# Mutating a nanobody against a BcepMu gp16 family protein

The starting design is a 123-residue nanobody that sets all three CDR loops against a largely helical surface of its target, a phage-associated protein of the BcepMu gp16 family from Gammaproteobacteria. Every structure and binding effect described here is computed, and none is measured.

Target sequence: MPATVTPEQAREALDRRGMSIAEFSRKHGLNKNLVSDLLNGRIKGRRGEAHRAAVLLGIKDGVIEQ

Starting nanobody: QLQLQESGPGLVKPSETLSLTCTVSGGSVSNRYYDWGWIRQPPGKGLEWIGDISSRGSPSYNPSLENRVTISVDTSKNQFSLKLSSVTAADTAVYYCARGRIGEDLGSWAGVRGQGTLVTVSS

Predicted starting complex, target first:
Amino acid sequence: MPATVTPEQAREALDRRGMSIAEFSRKHGLNKNLVSDLLNGRIKGRRGEAHRAAVLLGIKDGVIEQ
Amino acid sequence: QLQLQESGPGLVKPSETLSLTCTVSGGSVSNRYYDWGWIRQPPGKGLEWIGDISSRGSPSYNPSLENRVTISVDTSKNQFSLKLSSVTAADTAVYYCARGRIGEDLGSWAGVRGQGTLVTVSS
Repeated sequence: MPATVTPEQAREALDRRGMSIAEFSRKHGLNKNLVSDLLNGRIKGRRGEAHRAAVLLGIKDGVIEQ
Repeated sequence: QLQLQESGPGLVKPSETLSLTCTVSGGSVSNRYYDWGWIRQPPGKGLEWIGDISSRGSPSYNPSLENRVTISVDTSKNQFSLKLSSVTAADTAVYYCARGRIGEDLGSWAGVRGQGTLVTVSS
């Protein structure tokens, strides 16, 4: 079964790794403000870049590639 | 089924470079929704995150190791690798390659990992 985390848990995971929002965003080619909005619960990651960011953060389940 | 398998020498001399490769089957290292990483467990200790690499080829490293670690990906072979330079006895551990996401704890990464390979640093 897929497991997802809350935005708070995702922030804590970044902190444990010493990874800033900016570093995470650069690593994945994502907009820094979009990542911040997801981590603060301001948006849910409906489509496109926001969806991919949410999946990478563990907040949503992603599309399984075959 | 997604499967990850570590390969590389099990014995490395002090001061030399530890080099491991992870072969991925049943999935793609180019998958845009995951990171691919290395974790290790020294004898009698807990899991330690070494680092990971994104589908874009951008690595992130544990700050305590970052000066000695290189992680890279070879998409043509569907593999990713670890090089840890200047090893000492403290680097003796079981090394695992794993698939994960940044928001998942190490227990979750350990749930999608290879069988592990013991690397001993010894003269």

Residues are numbered sequentially along each chain, not by an antibody scheme, and mutations are always in the binder.

In CDR1, Y33 lies against target H51, R52, V55 and V63. In CDR2, D52 forms salt bridges with target R17 and K27, while S54, S58 and S60 hydrogen-bond to that lysine and R56 rests on target H28 and G29. In CDR3, I102 meets a hydrophobic patch that includes target L14, F24 and L57, and the loop's backbone bonds to those of target L56 and L57.

## Round 1

What is the verdict on G103->L?

Result: Unfavourable, with weaker predicted binding. Leucine reaches target A13, L14, F24 and L57, but glycine's backbone hydrogen bond to target L57 disappears, as does the one from binder I102 to target L56. Two bulky neighbours may crowd the loop. The starting sequence remains the working design.

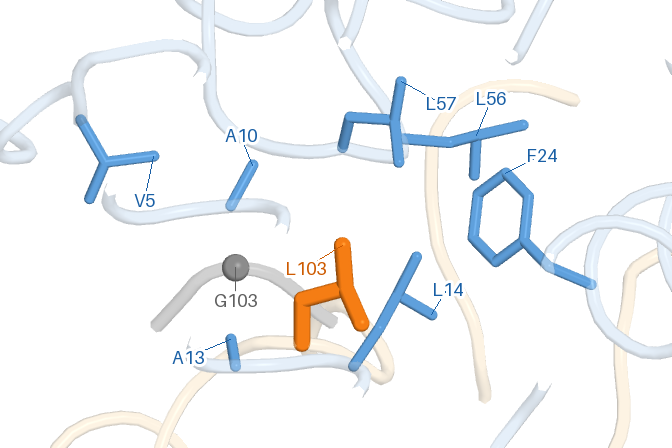
G103->L, with the old residue gray, the new one orange, and target residues including A13, L14, F24 and L57 blue. Only one of the repeated predictions is pictured each time, with dashes for its possible hydrogen bonds; a bond that most other predictions lack is treated as absent in the text.

## Round 2

If E104->S is the only difference from the working design, does binding stay the same?

Result: No, it is predicted to increase, and the mutation is carried forward. This CDR3 glutamate only grazes target R17, and serine has no lasting contact, so the contacts do not explain the gain.

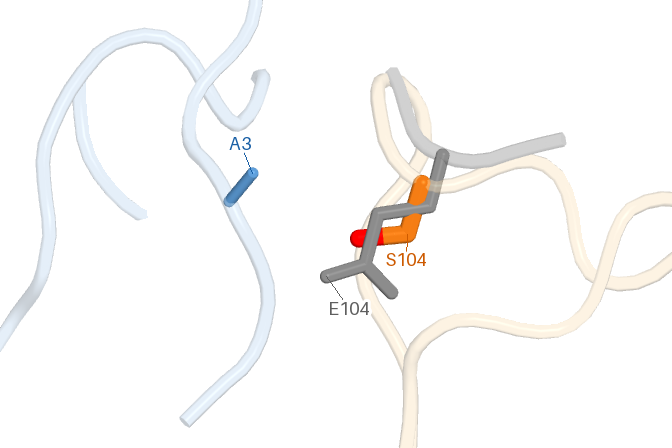
E104->S, shown with target A3.

## Round 3

How do P59->T and I102->P change the interaction with the target?

Result: They are expected to weaken it greatly. In the working design, P59 of CDR2 just brushes target K27, while I102 occupies the hydrophobic patch. The double mutant cannot be placed reliably, so neither mutation can be singled out. Both are dropped.

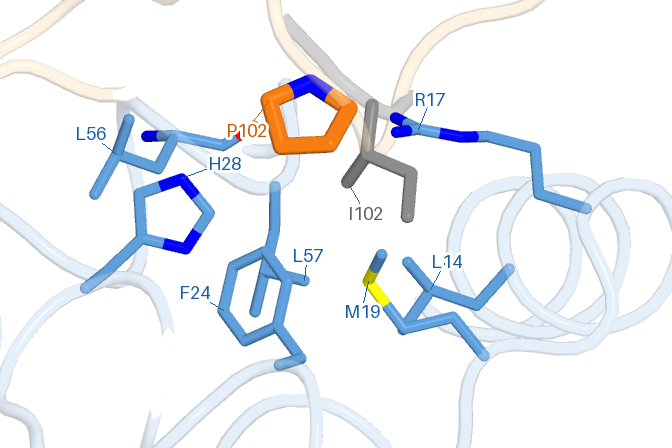
I102->P, with target residues including L14, F24, L56 and L57.

## Round 4

With P59->T and G103->L, is binding tightened or loosened?

Result: Much loosened, by the look of the prediction. The pair replaces the most constrained residue type in CDR2 and the most flexible in CDR3, where glycine bonds to the backbone of target L57. Both loops might change shape, but no dependable model of the complex emerges.

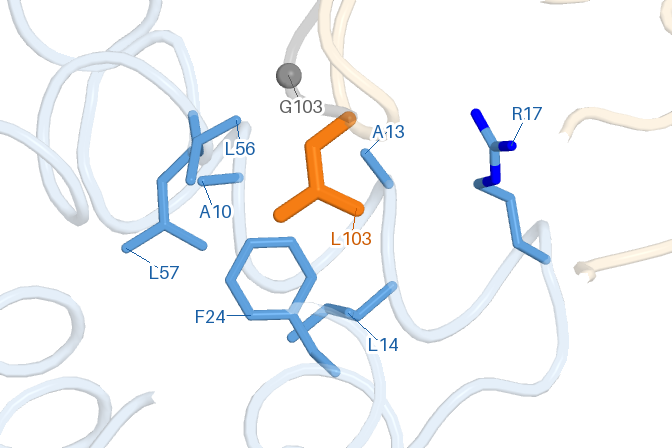
G103->L, with target residues including A13, L14, F24 and L57.

## Round 5

Which direction does binding move with G103->L alone, now that binder S104 is present?

Result: Downward, as modelled. Leucine touches target F24, but both CDR3 backbone bonds to target L56 and L57 are again lost, and binder I102 leaves target L14. This fits the idea that leucine and the adjacent isoleucine compete for room.

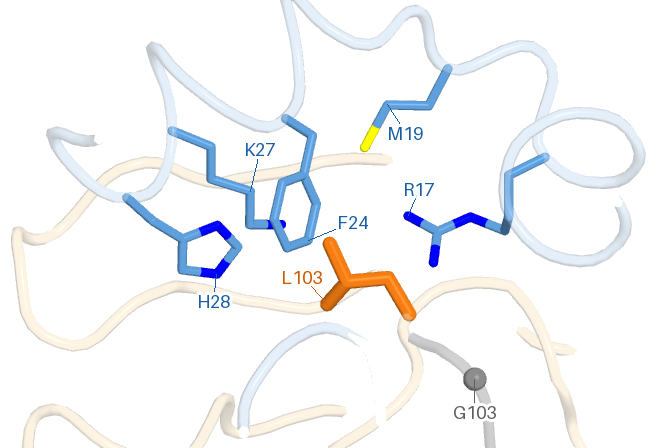
G103->L, with the old binder overlaid on the new pose, near target R17, M19, F24, K27 and H28.

## Round 6

Is I102->P on its own worth pursuing for binding?

Result: No, it is predicted to bind worse. Isoleucine contacts target L14, R17, F24 and L57, whereas the compact proline sits against target F24, H28 and L56. Proline has no backbone NH to donate, and the bond to target L56 passes to binder G103, which releases target L57. With only glycine next door, part of the hydrophobic patch is probably left bare.

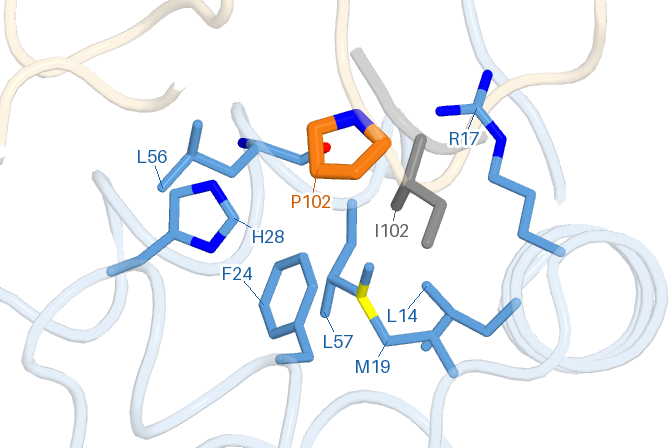
I102->P among target residues including L14, F24, H28 and L56.

## Round 7

What is the verdict on R32->A with P59->S?

Result: Unfavourable: computed binding weakens. In CDR1, alanine keeps the backbone hydrogen bond to target R52 and removes a positive charge close to it, but gives up arginine's packing there and its salt bridge to target E49. Binder residue 59 skims target K27 either way. The lost salt bridge is a plausible cost, though the mutations are not separated.

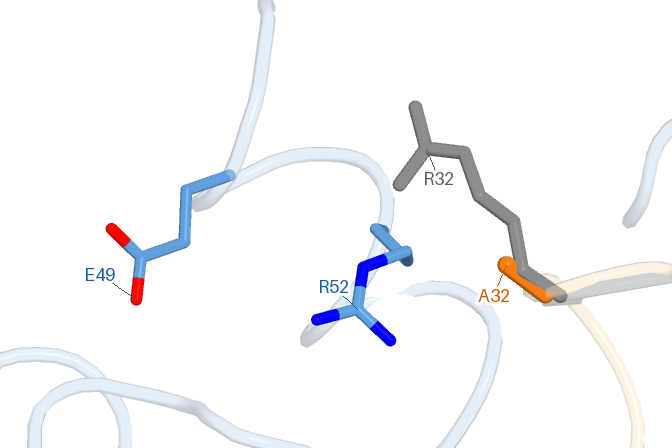
R32->A beside target E49 and R52.

## Round 8

If Y33->L is the only change, does binding remain the same?

Result: No, it is expected to decrease. The CDR1 tyrosine lies against target H51, R52 and V55. Leucine keeps the last two and exchanges H51 for target G62. A broad aromatic ring seems to cover this helical surface better than a smaller, branched side chain.

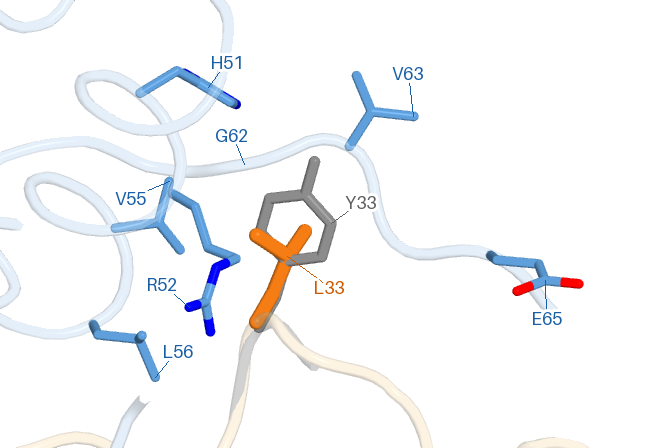
Y33->L, with target residues including H51, R52, V55 and G62.

## Round 9

How does P59->T alone change the interaction?

Result: It weakens it, according to the prediction. Proline and threonine both make only glancing contact with target K27, so the contacts offer no explanation. Proline may help hold CDR2 in shape, which would fit the poorer outcome of each variant replacing it.

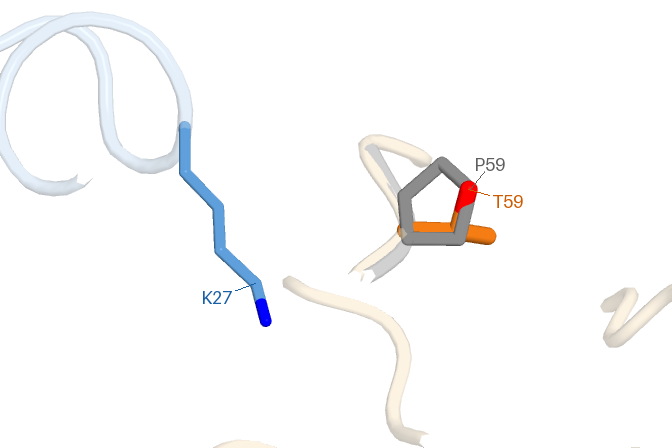
P59->T next to target K27.

## Round 10

With S60->A and R101->E, is binding tightened or loosened?

Result: Sharply loosened, in the computation, with no trustworthy placement of the binder. Alanine removes the CDR2 hydroxyl that bonds to target K27. Glutamate reverses the charge of a CDR3 arginine that lies on target V55 and L56 and bonds to the backbone of target K60. Either change could be responsible.

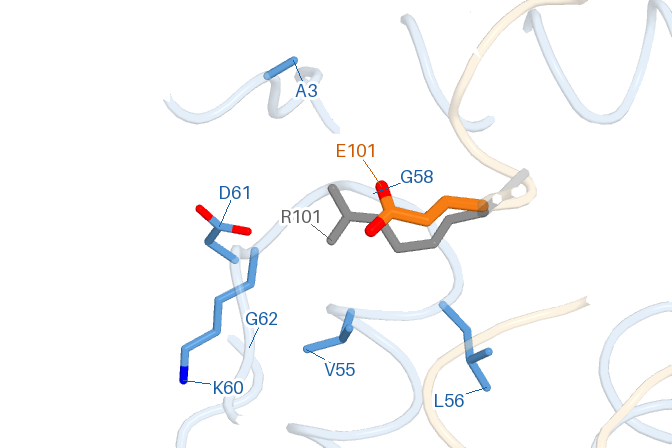
R101->E, with target residues including V55, L56 and K60.

## Round 11

Which way does binding move with S60->Y and G103->V?

Result: Steeply downward, as predicted. Tyrosine trades serine's hydrogen bond to target K27 for bonds to the backbone of target R17 and G18, and leans on target M19 and K27. Valine touches target V5, A10, A13 and L57 but lacks glycine's backbone bond. The added contacts apparently fail to repay the lost hydrogen bonds, though each mutation's share is unknown.

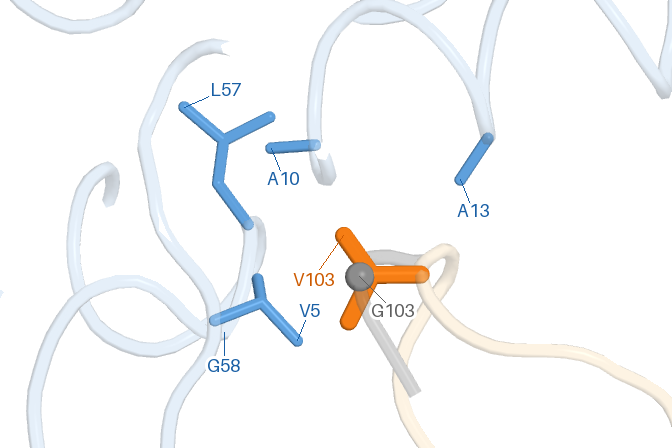
G103->V near target V5, A10, A13, L57 and G58.

## Round 12

Is the variant with R56->I and S60->H worth pursuing?

Result: No, its modelled binding is worse. Isoleucine contacts target K27 and H28, where arginine covers H28 and G29. Histidine rests on target R17, M19 and K27 without serine's hydrogen bond to the lysine. Polar contact may suit that lysine better than bulk, but the two CDR2 effects cannot be told apart.

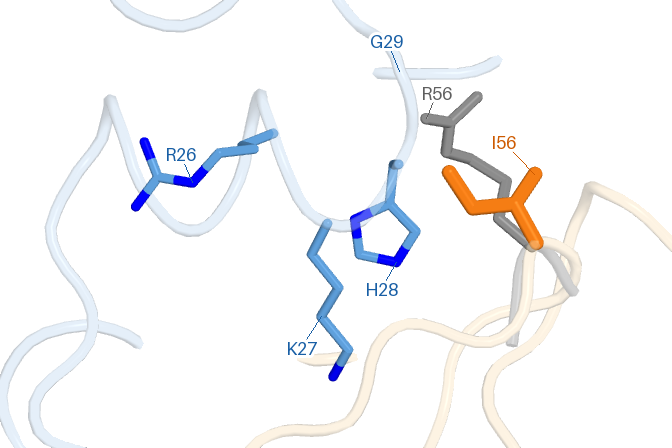
R56->I beside target R26, K27, H28 and G29.

## Round 13

What is the verdict on G27->R?

Result: Unfavourable, with binding predicted to weaken. The CDR1 glycine has no stable contact, and arginine gains a salt bridge to target E65. Elsewhere, binder S58 loses its backbone bond to target K27, and binder R101 its packing against target V55. A peripheral salt bridge may be worth too little to offset such disturbances.

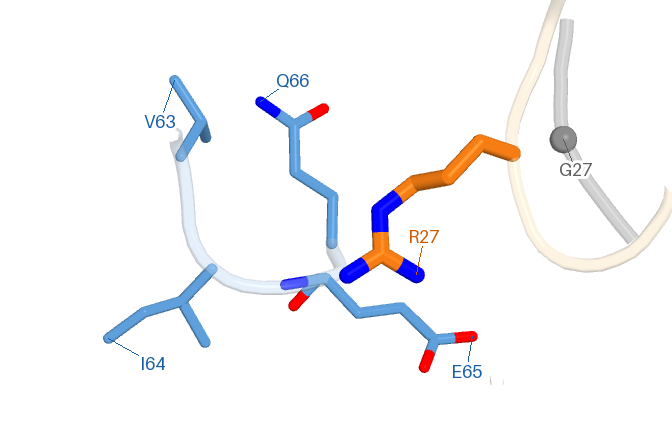
G27->R near target V63, I64, E65 and Q66.

## Round 14

If R56->H is the only difference from the working design, does binding hold steady?

Result: No, it is computed to decrease. Histidine meets target H28 and G29 just as arginine does, so the contact partners do not account for the drop. Its shorter reach or mostly neutral state may matter.

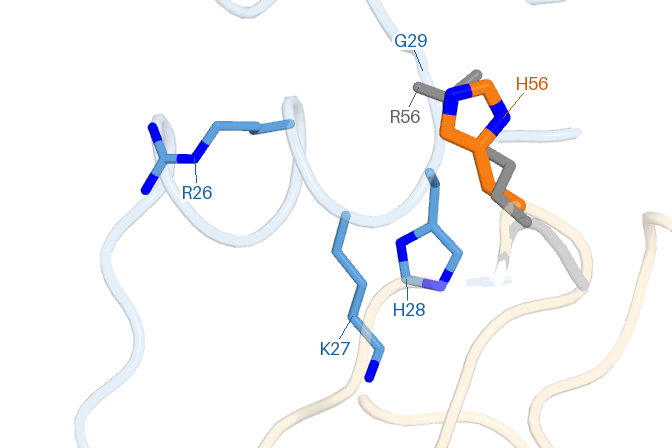
R56->H beside target R26, K27, H28 and G29.

## Round 15

How do I102->P and G103->L together change the interaction?

Result: They are predicted to strengthen it greatly, and both join S104 in the working design. Proline sits against target F24, H28 and L56 and makes a backbone hydrogen bond to target R17. Leucine covers target A13, L14 and F24. These contacts replace isoleucine's packing and the backbone bonds to target L56 and L57.

The binder also shifts: its R32 gives up its bonds to target E49 and R52, and its N31 and R32 engage target Q66.

Each mutation alone lowers predicted binding, so the gain belongs to the pair. A likely reading is that proline makes room for leucine, while leucine covers the surface around target L14 that isoleucine vacates.

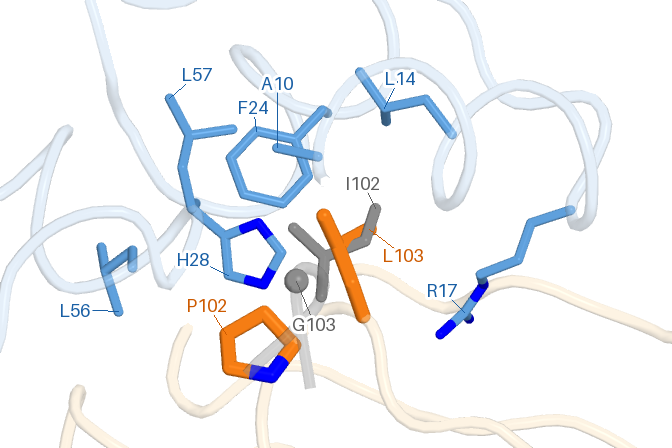
I102->P and G103->L, with target residues including L14, R17, F24, H28 and L56.

## Round 16

With R56->S, is binding tightened or loosened?

Result: Loosened a great deal, judging by the model. Serine finds a hydrogen bond to the backbone of target K27 but abandons arginine's contact with target H28 and G29. It appears too short to cover this helix end.

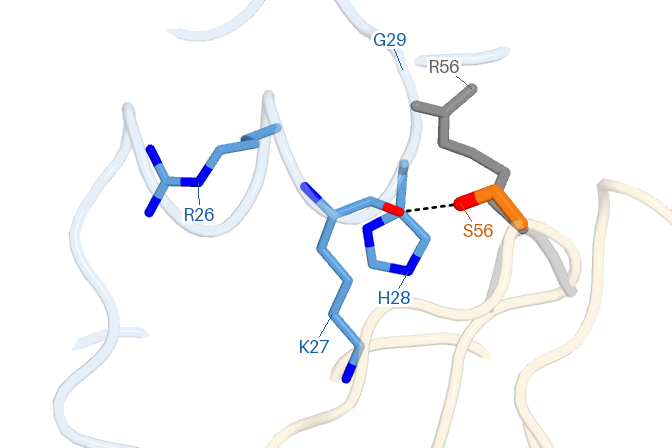
R56->S beside target R26, K27, H28 and G29.

## Round 17

Which direction does binding move with R56->A?

Result: Far downward, by prediction. Alanine loses target H28 and G29 and scarcely reaches target K27. Binder R32 also returns from target Q66 to E49 and R52, suggesting that the CDR2 arginine helps set how the whole nanobody sits.

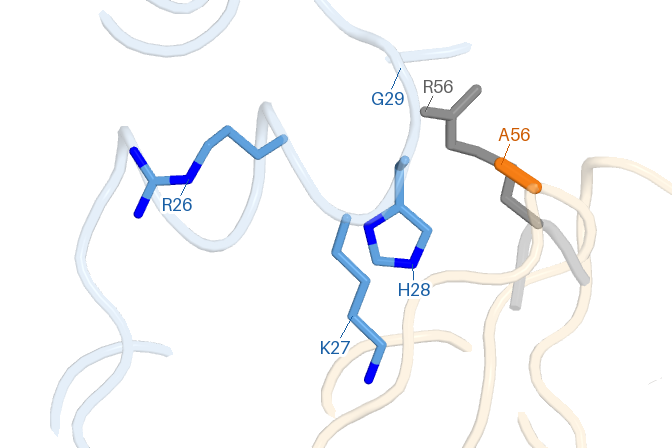
R56->A beside target R26, K27, H28 and G29.

## Round 18

Is the variant with D52->S and S54->G worth pursuing?

Result: No, it is expected to bind far worse, and its position on the target is uncertain. The pair removes aspartate's salt bridges to target R17 and K27, along with serine's packing and hydrogen bond at that lysine. Leaving two positive charges without the aspartate is probably costly, but neither mutation is tested alone.

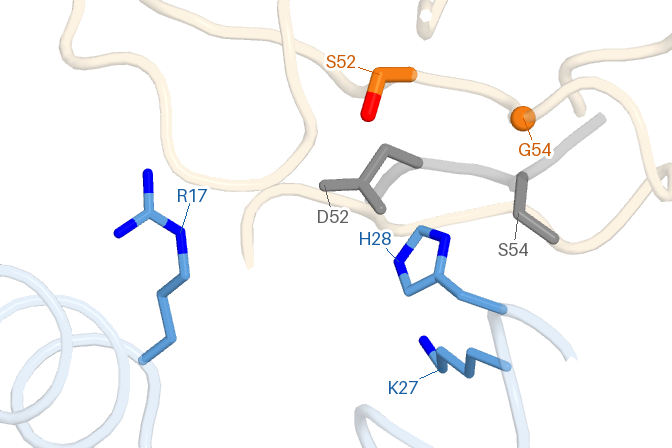
D52->S and S54->G, with target R17, K27 and H28.

## Round 19

What is the verdict on R56->W?

Result: Strongly unfavourable, with much weaker predicted binding. Tryptophan retains contact with target H28 and G29, yet binder N31 and R32 lose their hydrogen bonds to target Q66. Size alone seems insufficient here. Arginine's flexibility or charge may be what the replacements lack.

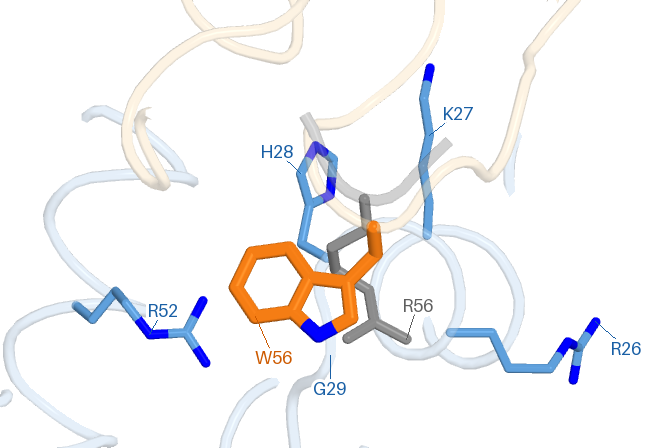
R56->W, with target R26, K27, H28, G29 and R52.

## What this target wants from a binder

The best design overall is that of round 15. It carries E104->S, I102->P and G103->L, has a confidently modelled interface, and is predicted to bind far better than the start.

Final nanobody: QLQLQESGPGLVKPSETLSLTCTVSGGSVSNRYYDWGWIRQPPGKGLEWIGDISSRGSPSYNPSLENRVTISVDTSKNQFSLKLSSVTAADTAVYYCARGRPLSDLGSWAGVRGQGTLVTVSS

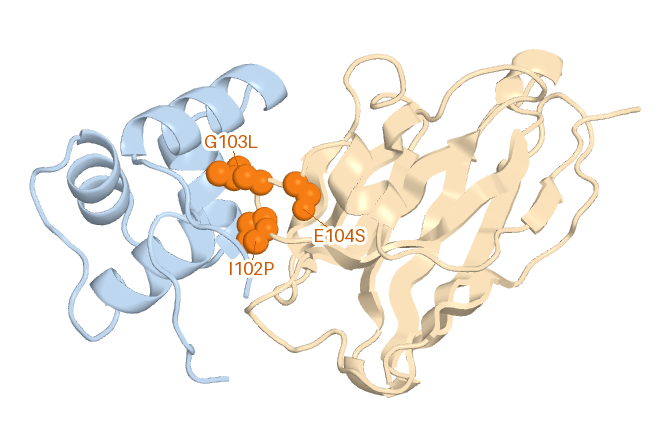
The final complex, with the target pale blue, the binder pale orange and side chains that differ from the start as orange spheres.

In CDR3, the predictions favour compact P102 and hydrophobic L103 as a pair, sharing the patch around target F24. They also prefer serine to glutamate at binder position 104, for no evident contact reason.

Around target R17 and K27, they favour keeping the binder's acidic D52 and small, polar S54 and S60, although these, like R32 and R101, are only ever changed alongside another residue. Single mutations give firmer support to the binder's aromatic Y33 against target V55, its rigid P59 in CDR2, and its long R56 over target H28 and G29.

The predictions argue against introducing either half of the CDR3 pair alone, replacing binder R56 with a small or an aromatic residue, and trading hydrogen bonds to target K27 for extra bulk or a peripheral salt bridge.